# Nanobody mutations against a mycobacterial DUF3060 domain

The target is a DUF3060 domain-containing protein from Mycobacterium sp., and the binder is a nanobody. Residues are numbered sequentially along each chain.

Target sequence: MQWSTPCRAVAAAAVAIAFASAAGAPSGHAKNGDTHITGEGVEETVDCNGATLLVDGTRNTVNALGTCWAVSVMGSGHTVVADNVIHDITVYGSNESVFFKNGDPVVWDRGRELGMTNRISHVGS

Starting nanobody, the first baseline: QVQLQESGGGLVQAGDSLRLSCAASGRTDSIYLMGWFRQAPGKEREFVAASYVLNFYADSVKGRFTISRNNAKNTVYLQMNSLKPEDTAVYYCVAIDESSYVNILYEEDYDYWGQGTQVTVSS

Predicted complex (target, then binder):
Amino acid sequence: MQWSTPCRAVAAAAVAIAFASAAGAPSGHAKNGDTHITGEGVEETVDCNGATLLVDGTRNTVNALGTCWAVSVMGSGHTVVADNVIHDITVYGSNESVFFKNGDPVVWDRGRELGMTNRISHVGS
Amino acid sequence: QVQLQESGGGLVQAGDSLRLSCAASGRTDSIYLMGWFRQAPGKEREFVAASYVLNFYADSVKGRFTISRNNAKNTVYLQMNSLKPEDTAVYYCVAIDESSYVNILYEEDYDYWGQGTQVTVSS
Repeated sequence: MQWSTPCRAVAAAAVAIAFASAAGAPSGHAKNGDTHITGEGVEETVDCNGATLLVDGTRNTVNALGTCWAVSVMGSGHTVVADNVIHDITVYGSNESVFFKNGDPVVWDRGRELGMTNRISHVGS
Repeated sequence: QVQLQESGGGLVQAGDSLRLSCAASGRTDSIYLMGWFRQAPGKEREFVAASYVLNFYADSVKGRFTISRNNAKNTVYLQMNSLKPEDTAVYYCVAIDESSYVNILYEEDYDYWGQGTQVTVSS
């Protein structure tokens, strides 16, 4: 199991977020180093370490440092900020906000196919 | 469908502060992101700041400018502190309401533009 401890990489991003701790434990890595975030109102900073970030549950806020292969967002009301995404960003749920700074991923808003509203923003840096 | 109106520009000295405001009118309940671009004389327009769920800033203004938003008033503000002559520009309020995927640095991804307000910072 790999723990993400870095909190400082966000200083180069033009993002001024005050993260408040929510009830819940830090998420752990799944097989193949993937990171699964599940919960309600959890705030997490993780390092994707070249693997996939998967976010489920409701209203979680995730700051994904380093390089993610992919970002997959389910559930509802999540906010994800990723430093670098290589392959794809896929959003299945509703009211998801995904921001990425670097990379040229394929972006799939699968929730929009079902009439849901999601926002994926390339924010550069 | 949406109109943006800037205010608060003016002439100030280096080191001074100004607060810009931008009020949106029309069908504003669909606006997802509001922000600011600026254009200095003889230069291309450049991204300054944007606000939606999170706030984003160009590197040149980070730490000096603060964007804020009052959704009840459909208004975005830009508090500009420690102004420098290099901040002299026309400042444009901008907004996005239609795309689910945008690049916030690309001026062409913004659906609505204000007329601009002049900020002049003298040394």

The structures here are predicted, and so are the outcomes, which are judged from how the modelled interfaces score; nothing is measured.

## V102M

V102 sits in the binder's CDR3. Its backbone hydrogen-bonds with the backbones of target I120 and H122, while its small side chain rests against target S121. This round swaps valine for methionine.

The mutation is predicted to impair binding severely, so the starting design remains the baseline. The model finds no reliable placement for M102, and no new contacts can be read. Methionine is longer and more flexible than valine, which may suit the space beside S121 poorly.

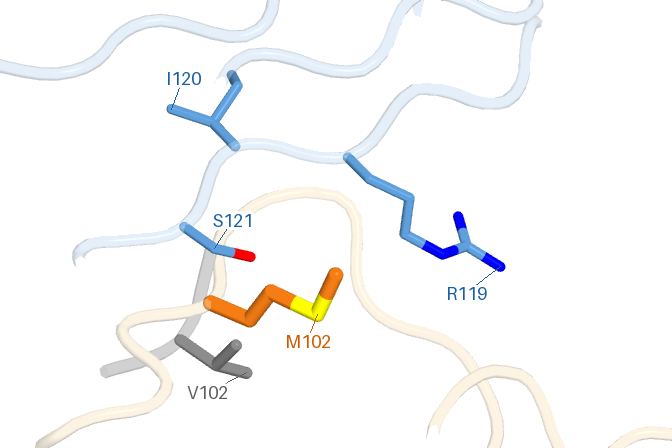
Close-up of V102M, with the old side chain in gray, the new one in orange and target residues R119, I120 and S121 in blue. Here and below, any dashes link polar atoms that lie close in one sampled model; some don't hold up in repeat predictions, and the text doesn't count them.

## Y101N

Y101, the CDR3 neighbor of V102, lays its aromatic ring against target F100, V107 and I120. The mutation puts asparagine there.

Predicted binding is far weaker, and the baseline is unchanged. N101 has no dependable modelled position. A likely reason is that asparagine, small and polar, cannot replace the ring's contact with three hydrophobic target residues.

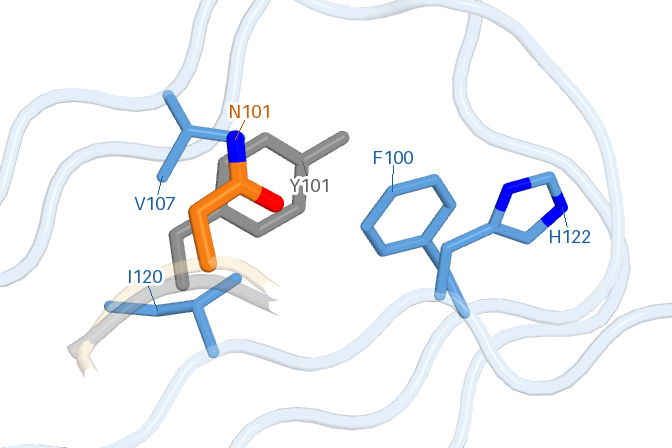
Close-up of Y101N, with target residues F100, V107, I120 and H122.

## S100L

S100 is also in CDR3. It touches target R112, on a helix, and its backbone pairs with the backbone of target I120. Here serine becomes leucine.

By the model, the variant is much less likely to bind, and the starting design stays in place. The pose around L100 is too uncertain to interpret. Leucine is bulkier than serine and purely hydrophobic, probably a poor neighbor for the charged R112.

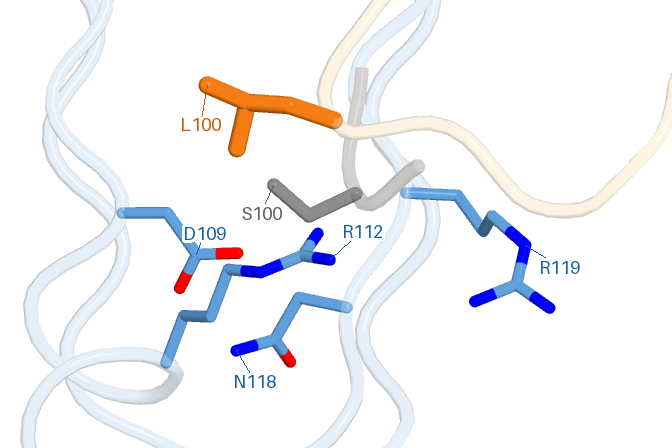
Close-up of S100L, with target residues D109, R112, N118 and R119.

## V102R

This round returns to V102, which pairs through its backbone with target I120 and H122 and lies against S121. The replacement is arginine, long and positively charged.

The modelled interface deteriorates sharply; the baseline holds. No trustworthy contacts emerge for R102. Arginine's size and charge may both be hard to accommodate where a compact, uncharged side chain sat before.

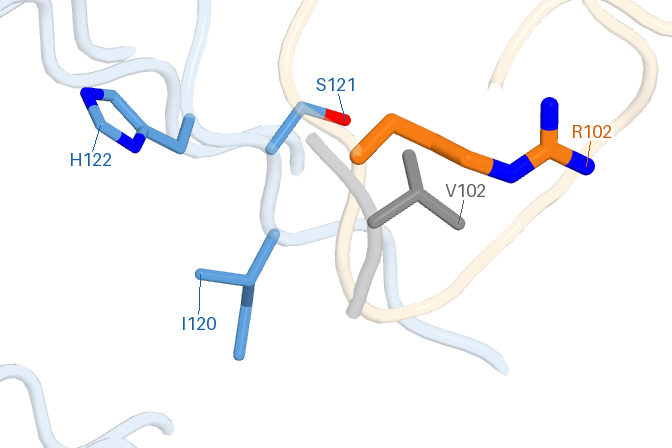
Close-up of V102R, with target residues I120, S121 and H122.

## F56G

F56 belongs to CDR2. Its ring packs against target V15, F99 and V123, a hydrophobic group. Glycine removes the side chain altogether.

This is predicted to be highly damaging, and the mutation is not kept. The model cannot place the altered loop with confidence. The simplest inference is that the lost ring leaves those hydrophobic target residues without a partner.

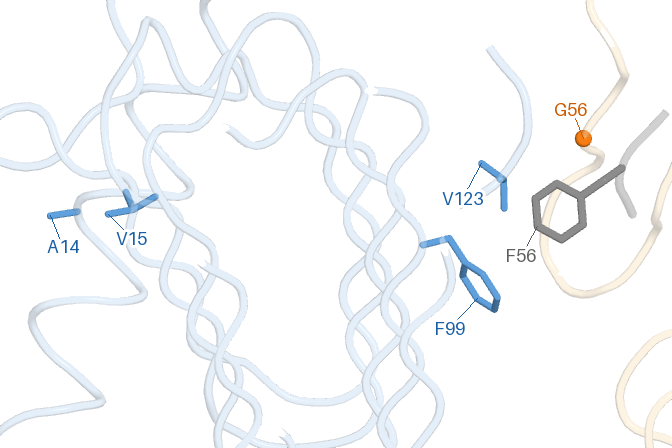
Close-up of F56G, with target residues A14, V15, F99 and V123.

## S100M

S100, the CDR3 serine beside target R112 with a backbone link to I120, is now changed to methionine.

Predicted binding is again much weaker, and the starting design is still the baseline. Where M100 would sit is unclear. Like leucine, methionine is a large hydrophobic side chain, so crowding near the charged R112 is a plausible cause here too.

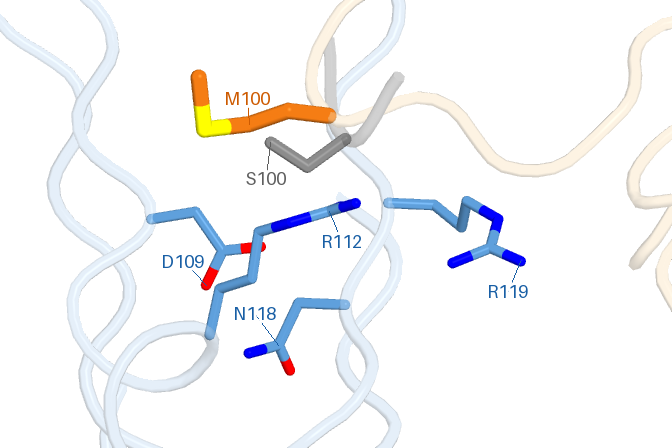
Close-up of S100M, with target residues D109, R112, N118 and R119.

## I104V

I104 lies further along CDR3. Its backbone hydrogen-bonds with the backbone of target H122, and its side chain packs against target V123. Valine keeps the branched, hydrophobic character but is one carbon shorter.

The model expects a large loss of binding, so isoleucine stays. V104 gets no clear placement. Reduced contact with V123 may contribute, but the size of the drop is more than the contacts readily explain.

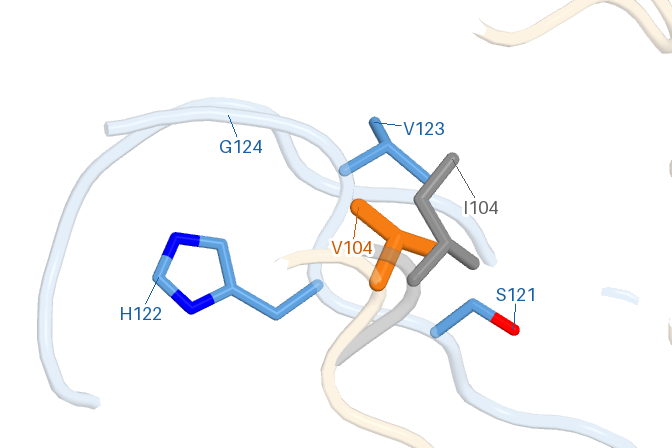
Close-up of I104V, with target residues S121, H122, V123 and G124.

## N55S

N55, in CDR2, sits at the margin of the interface, with only slight contact to target A16. Serine is smaller but still polar.

The mutation is predicted to impair binding, though less drastically than the ones above, and the baseline does not move. S55 has no well-defined pose, and the contacts do not explain the result.

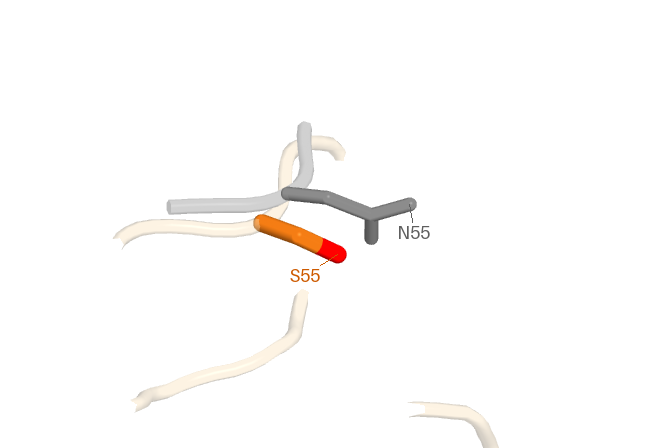
Close-up of N55S, with no target residue close enough to be drawn.

## F56Y

F56 comes up again, the CDR2 ring that packs on target V15, F99 and V123. Tyrosine keeps the ring and adds a hydroxyl group.

The variant is far less likely to bind, by the model, and phenylalanine is retained. The position of Y56 remains unresolved. One possible reason is that the added polar group sits badly among hydrophobic residues.

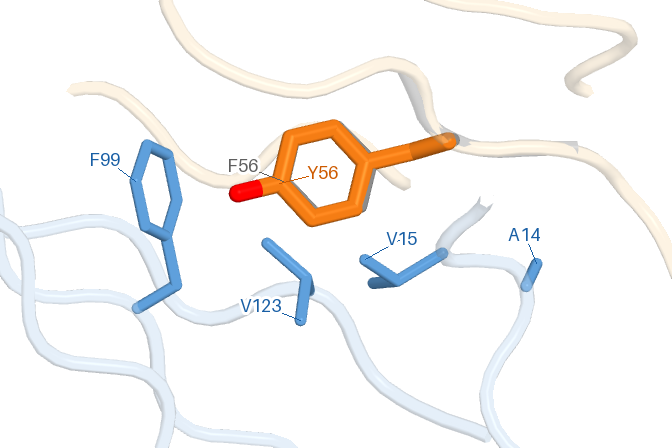
Close-up of F56Y, the variant laid onto the earlier design's pose, with target residues A14, V15, F99 and V123.

## N103I

N103 in CDR3 both hydrogen-bonds to target H122 and packs against it. Isoleucine cannot make a side-chain hydrogen bond.

The swap is predicted to be tolerated, with binding about the same; as it brings no gain, the starting design remains the baseline. I103 still packs on H122, the hydrogen bond is gone, and the pose shifts. Hydrophobic contact may roughly make up for the lost bond.

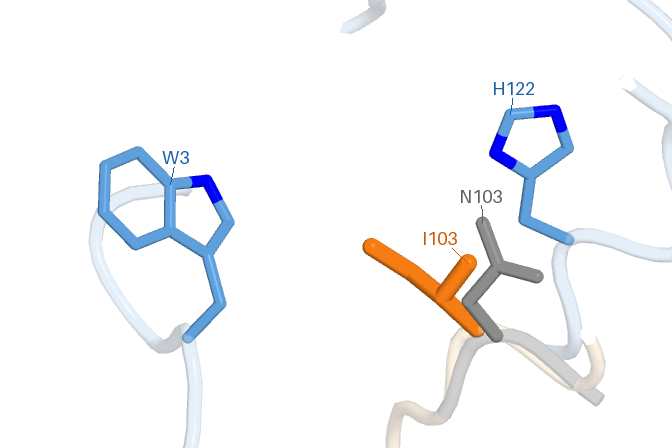
Close-up of N103I, with target residues W3 and H122.

## F56T

Threonine now takes the place of F56, whose ring contacts target V15, F99 and V123. It is much smaller than phenylalanine, not aromatic, and partly polar.

The modelled interface becomes much worse, and F56 stays. No firm contacts can be assigned to T56. Its small side chain probably covers too little of the hydrophobic surface.

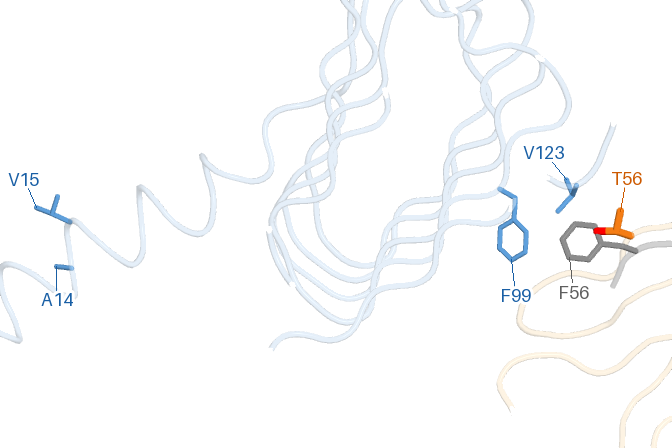
Close-up of F56T, with target residues A14, V15, F99 and V123.

## Y52D

Y52, in CDR2, packs against target F99 and R119. Aspartate gives up the aromatic ring for a short, negatively charged side chain.

The mutation is predicted to improve binding, and the design carrying Y52D becomes the new baseline. D52 forms a salt bridge with target R119, while the packing on F99 is no longer seen and the pose shifts. Opposite charges attract, which likely favors aspartate beside this arginine.

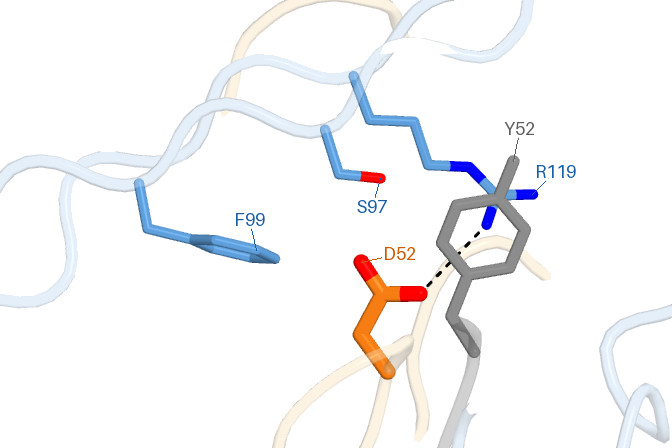
Close-up of Y52D, with target residues S97, F99 and R119.

## V102G

On the new baseline, V102 keeps its backbone bonds to target I120 and H122 and its contact with S121. Glycine deletes the side chain.

Predicted binding falls steeply, so the Y52D design stays the baseline. G102 cannot be placed reliably. Glycine makes the chain more flexible, which may unsettle a segment that relies on backbone pairing.

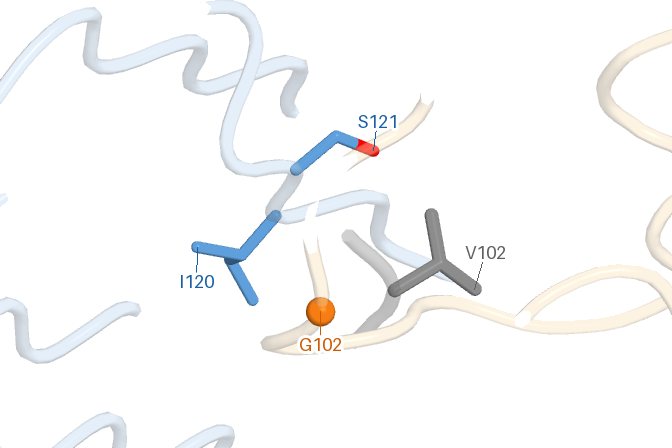
Close-up of V102G, with target residues I120 and S121.

## L105H

L105, near the end of the CDR3 contact region, packs on target V123 in the current baseline. Histidine brings a polar aromatic ring.

The change is predicted to be advantageous, and L105H joins Y52D in the baseline. H105 hydrogen-bonds to the backbone of target V123 and packs on G124 and S125. The pose also shifts: D52 now packs on F99, and the backbone of binder E98 hydrogen-bonds to R112. Histidine's ability to hydrogen-bond, which leucine lacks, is a probable part of the gain.

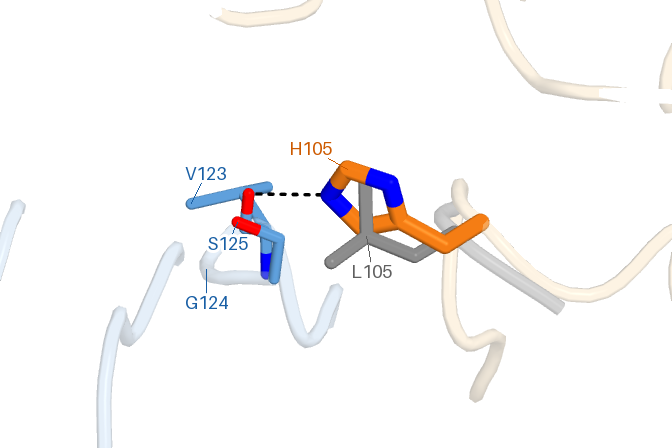
Close-up of L105H, with target residues V123, G124 and S125.

## Y101K

Y101 still packs on target F100, V107 and I120. Lysine is long enough to reach across the interface, but it is charged and has no ring.

The model predicts weaker binding, and the baseline keeps its tyrosine. K101 touches only V107, and the pose shifts. A charged, flexible chain is probably a poor substitute for an aromatic ring on this hydrophobic patch.

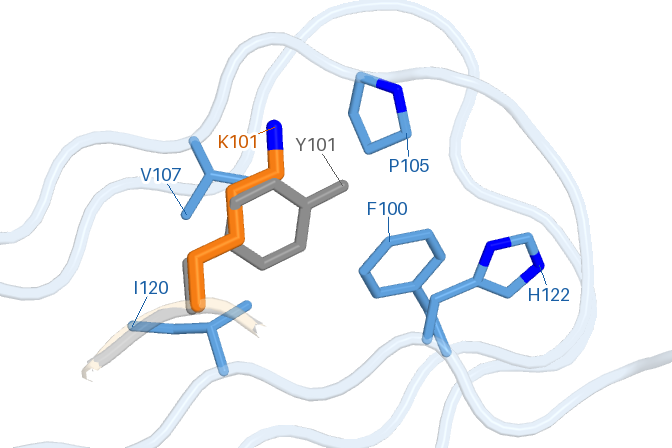
Close-up of Y101K, with target residues F100, P105, V107, I120 and H122.

## F56I

In the current baseline, F56 packs on target F99 and V123. Isoleucine is hydrophobic too, but smaller and not aromatic.

This mutation is predicted to impair binding, and it is not carried forward. I56 still meets F99 and V123, yet the pose shifts and binder residues D52 and V53 lose their packing on F99. The smaller side chain may hold this part of CDR2 less firmly.

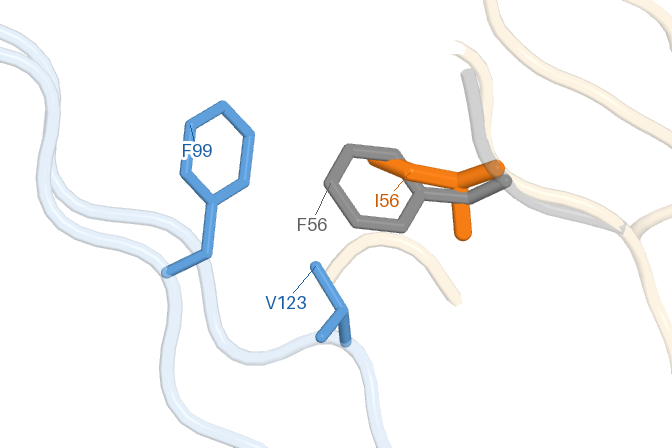
Close-up of F56I, with target residues F99 and V123.

## The overall best design

The best design carries Y52D and L105H. Its predicted binding is far stronger than that of the starting nanobody, with moderate confidence in the modelled interface.

Final nanobody: QVQLQESGGGLVQAGDSLRLSCAASGRTDSIYLMGWFRQAPGKEREFVAASDVLNFYADSVKGRFTISRNNAKNTVYLQMNSLKPEDTAVYYCVAIDESSYVNIHYEEDYDYWGQGTQVTVSS

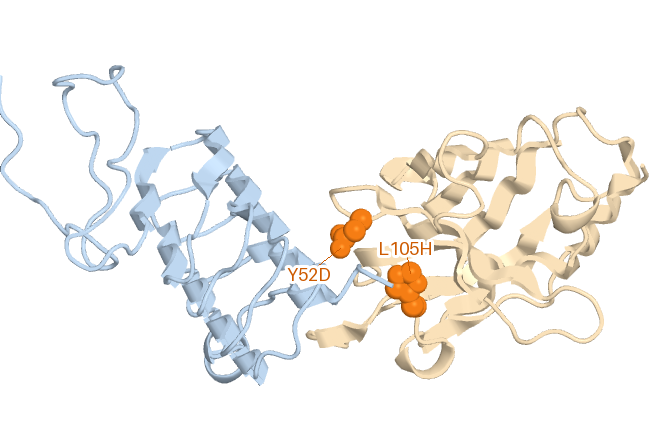
The whole final complex, with the target in pale blue, the binder in pale orange and the side chains that differ from the start as orange spheres.

## What this target wants from a binder

The predictions favor a CDR3 that pairs along the target's I120 to H122 strand through the backbones of S100, V102 and I104. Position 102 favors valine: methionine, arginine and glycine all score far worse. Position 100 favors small serine over leucine or methionine near R112. Position 104 favors isoleucine, and even valine is costly.

Two binder aromatics appear to anchor the hydrophobic contacts. Y101 covers F100, V107 and I120, where neither asparagine nor lysine serves. F56 meets F99 and V123, and glycine, threonine, isoleucine and even tyrosine all lose out, so a plain, unsubstituted ring looks best.

Polar chemistry is favored at two places. Aspartate at 52 suits the neighborhood of R119, although the salt bridge is not among the final model's main contacts, so its lasting share of the gain is uncertain. Histidine at 105 suits the loop from V123 to S125, where it can bond to the target's backbone. Position 103 looks more permissive, since asparagine and isoleucine score alike.

The changes to avoid, by these predictions, are bulk at 100, loss of the aromatic ring at 56 or 101, and any tested replacement of V102. N55 also seems worth keeping, for reasons the contacts do not reveal.